A protein surface that mixes aromatic rings, charged side chains and exposed strand backbone poses a chemical problem: a binder must cover the greasy parts while giving each polar group it buries a substitute for water. The site considered here, on the eumetazoan 40S ribosomal protein S24, was such a surface, and the binder was a nanobody. All structures and binding effects described here were computed, not measured.

Target sequence: MADGTATIRTRKFLTNRLLQRKQMVVDVLHPGRPNVSKAEIREKLAKVYKTTADVIFCFGFKTAYGGGRSTGFALIYDSLDFAKKFETKVSLNQTWSL

Starting nanobody: QVQLQESGGGLVQAGGSLRLSCAASGSISSFSFIGWYRQAPGKEREFVAAIILGSILLYADSVKGRFTISRDNAKNTVYLQMNSLKPEDTAVYYCAVESYSDPDEIYWGQGTQVTVSS

Here is the predicted structure of the unmutated complex.
């Protein structure tokens, strides 16, 4: 299908140097499509941030009333080694404000 | 399929507190995202708070410092402690989850009404 090209935009961007990751709100514009998979979103973010999808984690995507737009959250780690370290959950209550 | 049931809503005076609970049919340790959203009449459902990857706590700016998300794995329950409530917090509150094993599927509860009077 040629239609359904999805465009991403990031906002509320935060570089967390202590946890060596980027944290962001992701908006996805997908007119003519009911949703966009997390796999596609990760690949698009990988291109924008010049990295690979395996260090990108997406959560909580919700499509807006009326469709065609979705908003969610993403983490992009500096490397897979850092992602693995923080996946072991070294501490509780790591707080992030939007 | 995951089933969620919120409870703990009600009527409270401004400045008061409530604790919302979300009971899950599955093990909450299997969820990569556990969140609270709210929807006021005539508005879109908006994000309130979440636990990401079991350890990252995320709050909307409007509730940070007043609301605390937590969980109790033994009771298979997620909580939202709401302090210093304001009339602007009046809404139906929904819990939502995503599992590690089905990452493109989000499951919602039925919601619980919170009304904050001035």
């Amino acid at each position: 299908m040629a239609d359904g090209t999805a465009t991403i935009r990031t906002r509320k961007f935060l570089t967390n140097r202590l946890l060596q990751r980027k944290q962001m709100v992701v908006d996805v514009l997908h007119p003519g499509r009911p949703n966009v998979s997390k796999a596609e979103i990760r690949e698009k973010l990988a291109k924008v941030y010049k990295t690979t999808a395996d260090v990108i984690f997406c959560f909580g995507f919700k499509t807006a009333y009326g469709g065609g737009r979705s908003t969610g959250f993403a983490l992009i780690y500096d490397s897979l080694d850092f992602a693995k370290k923080f996946e072991t959950k070294v501490s509780l209550n790591q707080t992030w404000s939007l | 399929q995951v089933q969620l049931q919120e409870s703990g809503g009600g009527l409270v005076q401004a400045g008061g507190s409530l604790r919302l609970s979300c009971a899950a049919s599955g093990s909450i340790s299997s969820f990569s995202f556990i969140g609270w959203y709210r929807q006021a009449p005539g508005k879109e459902r908006e994000f309130v708070a979440a636990i990401i990857l079991g350890s990252i706590l995320l709050y909307a700016d409007s509730v940070k410092g007043r609301f605390t998300i937590s969980r109790d794995n033994a009771k298979n329950t997620v909580y939202l402690q709401m302090n210093s409530l304001k009339p602007e917090d009046t809404a139906v509150y929904y819990c939502a989850v995503e599992s590690y094993s089905d990452p493109d599927e989000i499951y919602w509860g039925q919601g619980t009404q919170v009304t904050v009077s001035s």

Residues are numbered sequentially along each chain, without an antibody numbering scheme. Each mutant was made by editing the working design, the best nanobody up to that point.

In the starting model, the binder's CDR2 loop paired its backbone with the target strand from Q94 to L98. Side chains from CDR1 and CDR2 covered target F59 and F73, while CDR3 met target K38.

## Mutant 1

Together, I52V, L57Q and D104Y seemed to diminish predicted affinity greatly. Binder I52 had rested on target F59, binder L57 had paired with the target strand, and binder D104 had hydrogen-bonded to the backbone of target K38. The mutant could not be placed reliably on the target, and no single edit could be blamed.

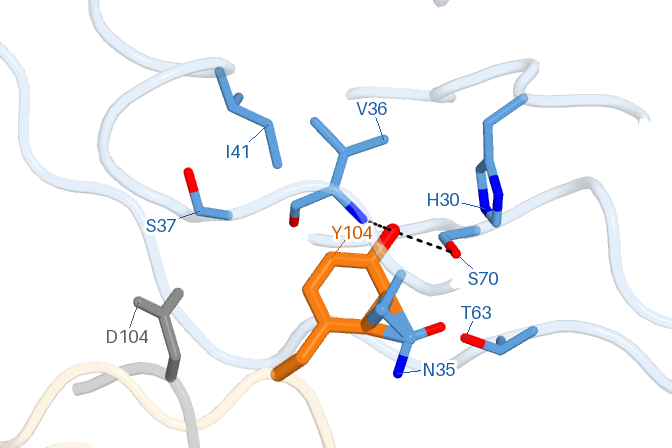
D104Y near target N35, V36 and S37, with the old side chain in gray, the new one in orange and target residues in blue. Each close-up shows one of several predicted models, with close polar atoms joined by dashes; the discussion ignores those that don't recur across predictions.

## Mutant 2

The combination of S55E, E98D and I106V was expected to weaken the complex. Binder S55 and I106 had made little contact, whereas binder E98 had formed a salt bridge with target K38. Aspartate keeps the charge but is one carbon shorter, so it may have lacked the reach. With three edits and no dependable model, this remained a conjecture.

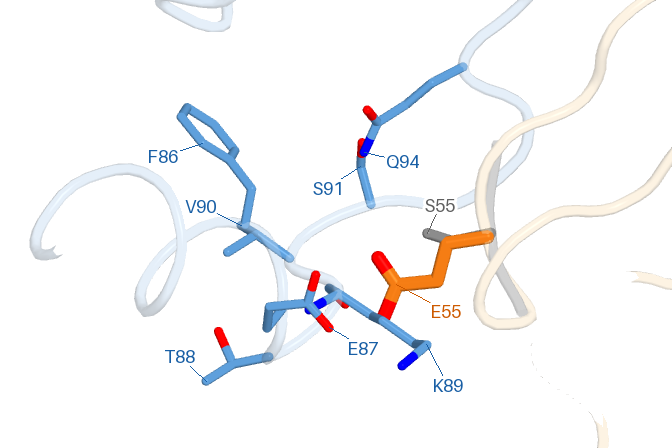
S55E, overlaid on the earlier design's pose, near target F86, E87 and Q94.

## Mutant 3

Where L57M, P103I and I106R were made, predicted affinity fell steeply. The backbone of binder P103 had hydrogen-bonded to target K38. Removing the proline may have loosened CDR3, and the new arginine may have been repelled by target lysines, but no trustworthy structure emerged to test either idea.

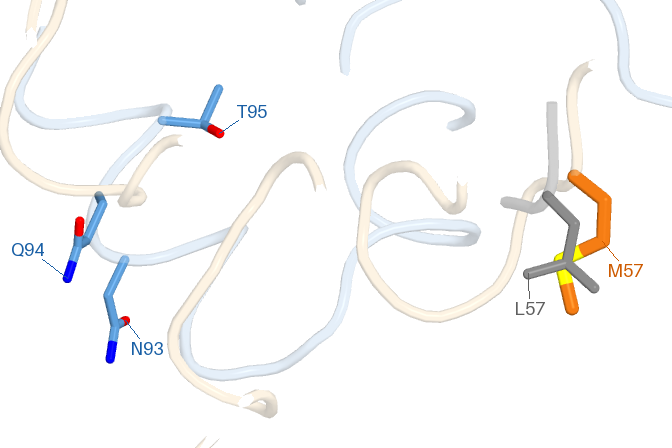
L57M beside target N93, Q94 and T95.

## Mutant 4

E98L alone severely weakened predicted binding, leaving the binder's position uncertain. Binder E98 had both paired with target K38 and hydrogen-bonded to the backbone of target G60. A leucine side chain can do neither, which suggested that these polar contacts anchored the interface.

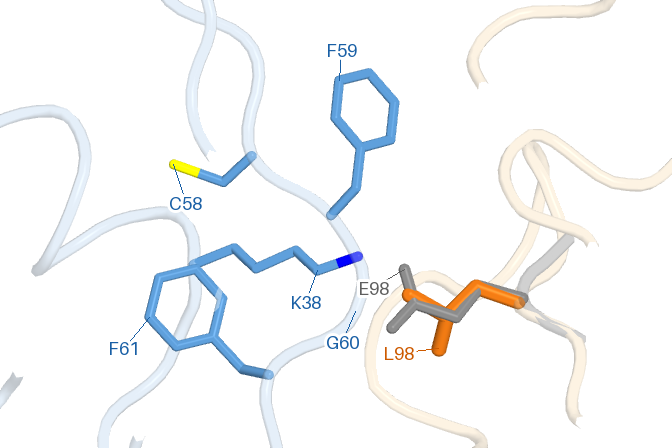
E98L, superimposed on the earlier pose, near target K38, G60 and F61.

## Mutant 5

Under S32L, I56L and L58E, computed affinity moved sharply downward, and no convincing complex formed. Binder S32 had touched target F59, binder I56 had met target R21, and binder L58 had nestled among target F73, W96 and L98. Burying a carboxylate in that hydrophobic cluster would be costly, making L58E a plausible but unproven cause.

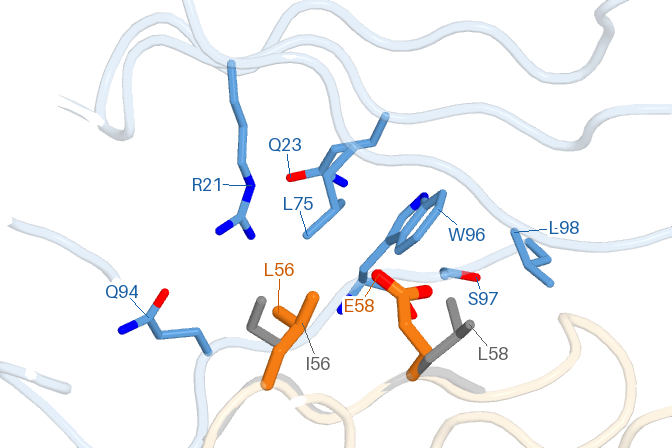
L58E and I56L, overlaid on the earlier pose, with target R21, W96 and L98.

## Mutant 6

F33E, L57F and I106L left the nanobody a much weaker binder in the prediction. The ring of binder F33 had lain against target F59, G60 and F73. Glutamate would replace that nonpolar face with a charge that prefers water, although the other edits may have contributed, and the new contacts could not be established.

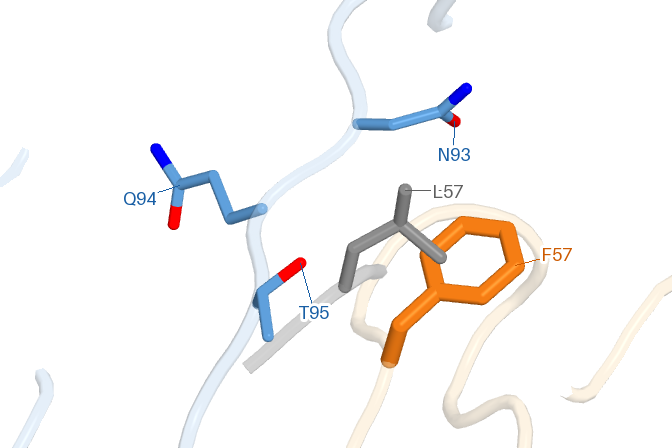
L57F beside target N93, Q94 and T95.

## Mutant 7

L53Y seemed to leave predicted affinity about intact. Binder L53 had contacted target F59, whereas the tyrosine met target F57 and F86. Elsewhere, CDR2 gained contacts with target V90 and Q94, while binder F33 lost target F73 and two framework contacts disappeared. Gains and losses apparently cancelled, and the edit was not kept.

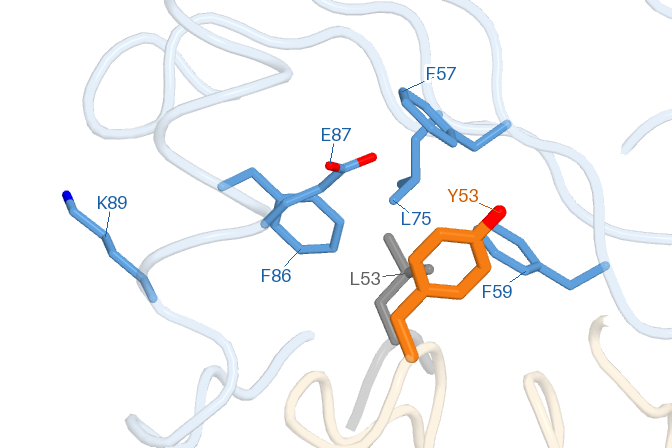
L53Y among target F57, F59 and F86.

## Mutant 8

F33N, E98W and P103D were expected to weaken the complex drastically. The set removed the binder's ring beside target F59 and F73, its carboxylate beside target K38, and the CDR3 proline. Any of these losses could have mattered, and no reliable arrangement was found. The starting nanobody remained the working design.

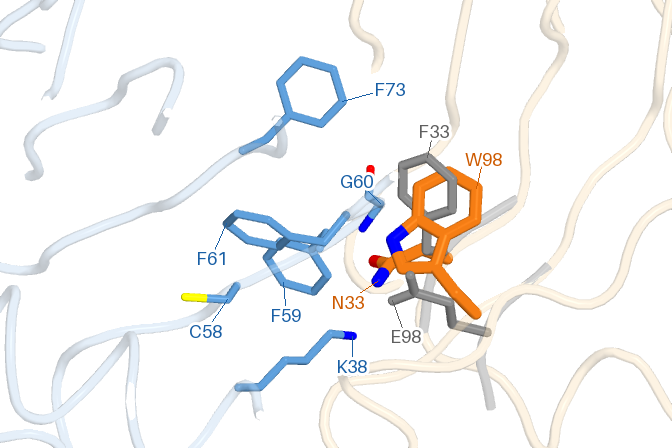
E98W and F33N, superimposed on the earlier pose, near target K38, F59 and F73.

## Mutant 9

Where L57M, L58V and Y100A were made, predicted affinity climbed, and this mutant became the working design. Binder M57 kept the backbone hydrogen bonds to target Q94 and W96, and the smaller V58 still reached target F73, W96 and L98. Binder position 100 had no lasting contact before or after.

Elsewhere, binder I52, I56 and I106 gained contacts with target F73, W96 and G60, respectively, while binder D61 lost its hydrogen bond to target S97. Valine favors strand conformations and may have helped the binder settle, but credit belonged to the three edits jointly. L57M had also appeared in mutant 3, a reminder that a set's outcome says little about each member.

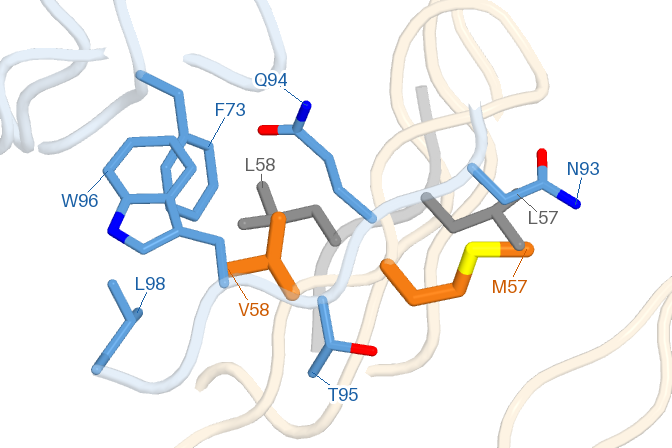
L57M and L58V with target F73, Q94, W96 and L98.

## Mutant 10

S55R improved predicted binding and was carried forward. In the working design, binder S55 had shared a backbone hydrogen bond with target Q94. Arginine kept it, adding a hydrogen bond to the backbone of target F86 and a salt bridge with target E87. The longer side chain apparently reached polar partners that serine could not.

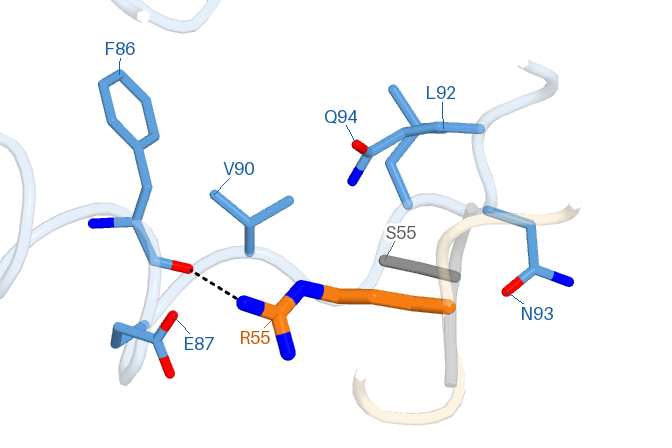
S55R near target F86, E87 and Q94.

## Mutant 11

Under I106M, computed affinity moved upward, and the edit joined the working design. Binder I106 had only grazed target F61, whereas methionine settled against target G60. An unbranched, flexible chain may fit better over the backbone that glycine leaves exposed. The gain came even though binder R55 lost its salt bridge with target E87 and binder E98 lost contact with target F59.

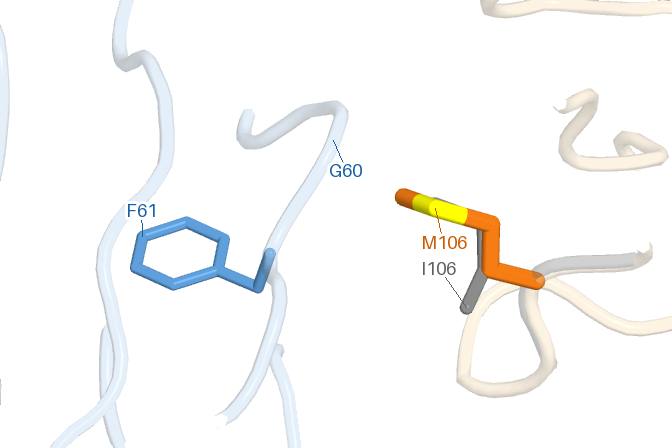
I106M beside target G60 and F61.

## Mutant 12

S32G, I52P and Y59W left the nanobody a far weaker predicted binder, without a credible placement. Binder S32 and I52 had both covered target F59, while binder Y59 had paired its backbone with target W96 and L98. Glycine adds flexibility, proline removes a backbone hydrogen-bond donor and tryptophan adds bulk, so each could have disturbed the fit.

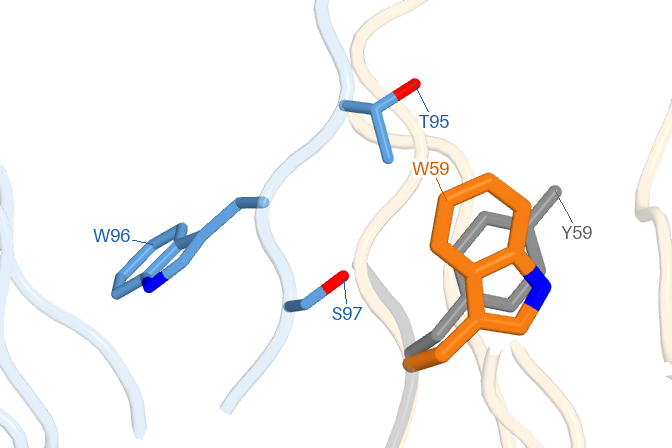
Y59W, overlaid on the earlier pose, beside target T95, W96 and S97.

## Mutant 13

E98R seemed to diminish predicted affinity greatly, and the complex could not be modelled with confidence. Binder E98 had by now held the backbone of target G60 and F61 as well as the charge of K38. Arginine would set one positive charge against another. Together with E98L, this pointed to a need for the carboxylate itself.

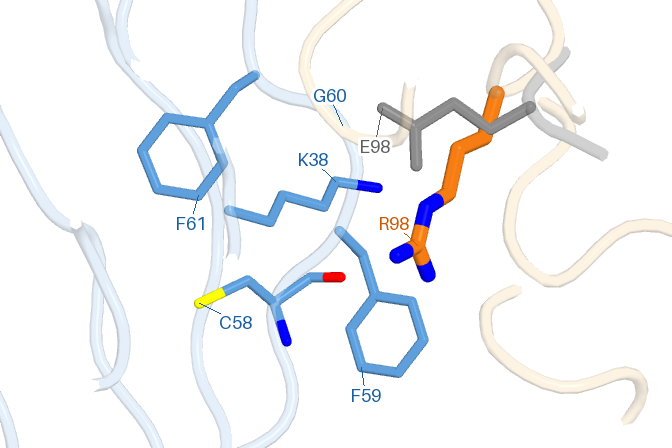
E98R, superimposed on the earlier pose, near target K38, G60 and F61.

## Mutant 14

S32F, I52F and L53F were expected to weaken the complex severely. Binder F32 only brushed target F59, although binder F52 retained target F59 and F73 and binder F53 added target F57. Elsewhere, binder E44 lost a salt bridge with target R69, and binder I56 lost target W96. Three new rings may have crowded the patch, but the contacts only partly explained so large a drop.

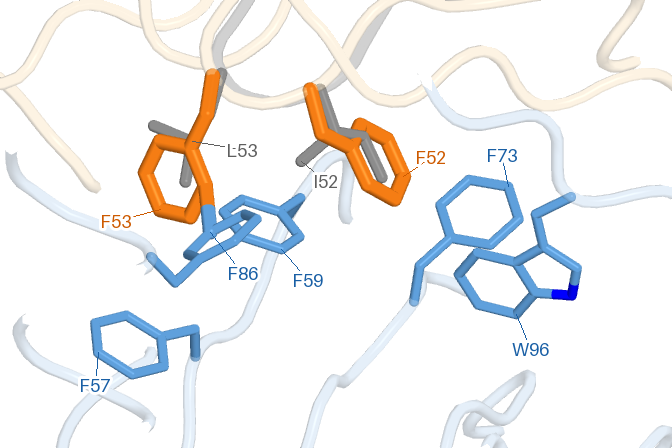
L53F and I52F among target F57, F59, F73 and F86.

## Mutant 15

Where R55L was made, predicted affinity slipped. Leucine preserved the backbone pairing with target Q94 and touched target V90, but gave up the hydrogen bond to target F86. Binder I56 also gained target L75. The added nonpolar contact apparently did not repay the loss of a polar side chain.

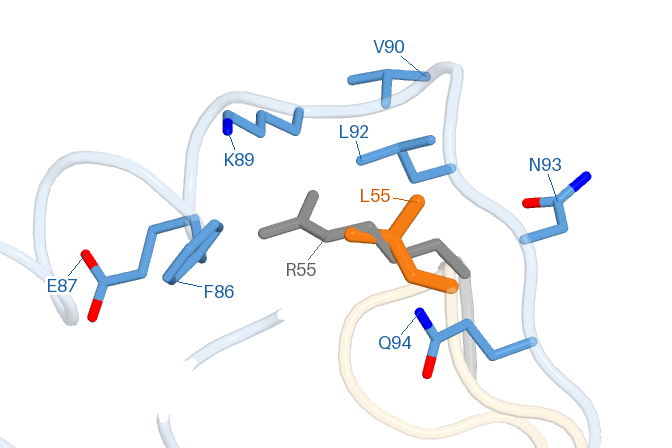
R55L near target F86, V90 and Q94.

## Mutant 16

D104S weakened predicted binding. Binder D104 had lain against target S37 and hydrogen-bonded to the backbone of target K38, whereas serine made no persistent contact. It was probably too short, or too weak an acceptor, and new contacts from binder E98 and M106 did not compensate.

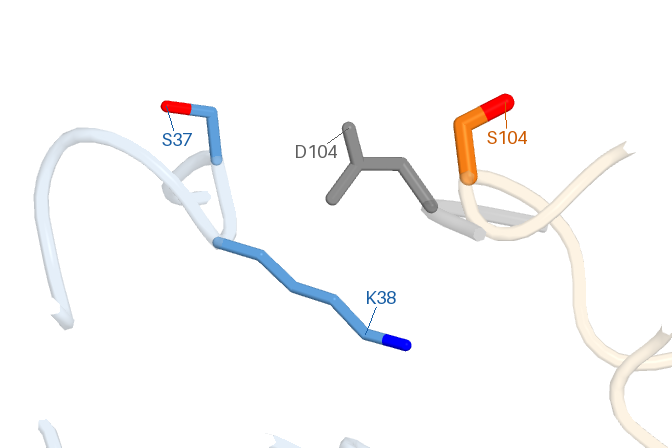
D104S beside target S37 and K38.

## Mutant 17

Under R55Q, computed affinity hardly moved, and the working design kept arginine. Like leucine, glutamine retained the pairing with target Q94, lost the bond to target F86 and let binder I56 touch target L75. The contacts therefore did not explain why it fared better. Across serine, leucine, glutamine and arginine, length combined with polarity seemed to matter more than charge.

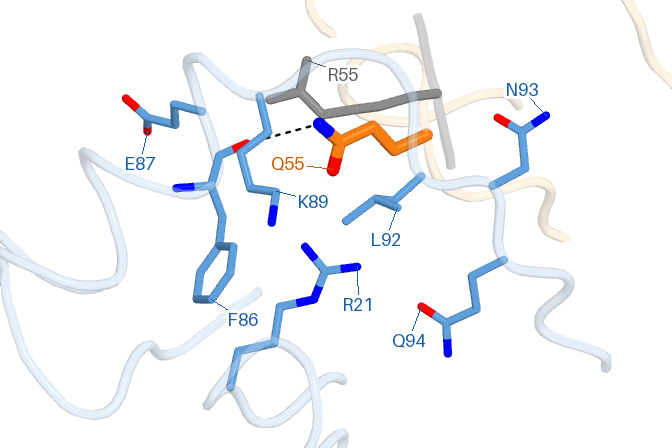
R55Q near target F86, E87 and Q94.

## The resulting design

The best design overall was mutant 11, carrying S55R, L57M, L58V, Y100A and I106M. It was predicted to bind far better than the starting nanobody, and its interface was modelled with confidence.

Final nanobody: QVQLQESGGGLVQAGGSLRLSCAASGSISSFSFIGWYRQAPGKEREFVAAIILGRIMVYADSVKGRFTISRDNAKNTVYLQMNSLKPEDTAVYYCAVESASDPDEMYWGQGTQVTVSS

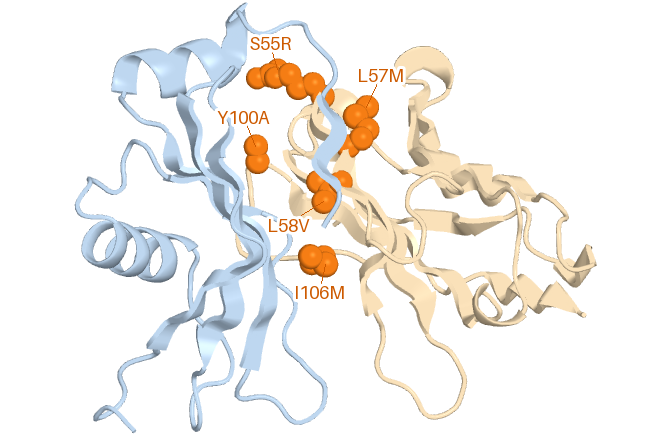
The whole final complex, with the target in pale blue, the binder in pale orange and side chains that differ from the start as orange spheres.

The predictions favored a binder whose backbone at positions 55, 57 and 59 paired with the target strand from Q94 to L98. Alongside it, binder F33, I52, L53 and V58 supplied hydrophobic cover for target F59, F73, F86 and W96. In CDR3, single edits supported glutamate at binder position 98 for the charge of target K38, aspartate at 104 for that residue's backbone, and methionine at 106 over target G60. Binder position 55 did best with a long polar side chain, either arginine or glutamine.

The predictions argued most clearly against leucine or arginine at binder position 98, and also against serine at 104 and leucine at 55. On the less certain evidence of combined edits, they disfavored acidic side chains at 33 or 58, adding or removing loop prolines, and crowding several new rings around target F59.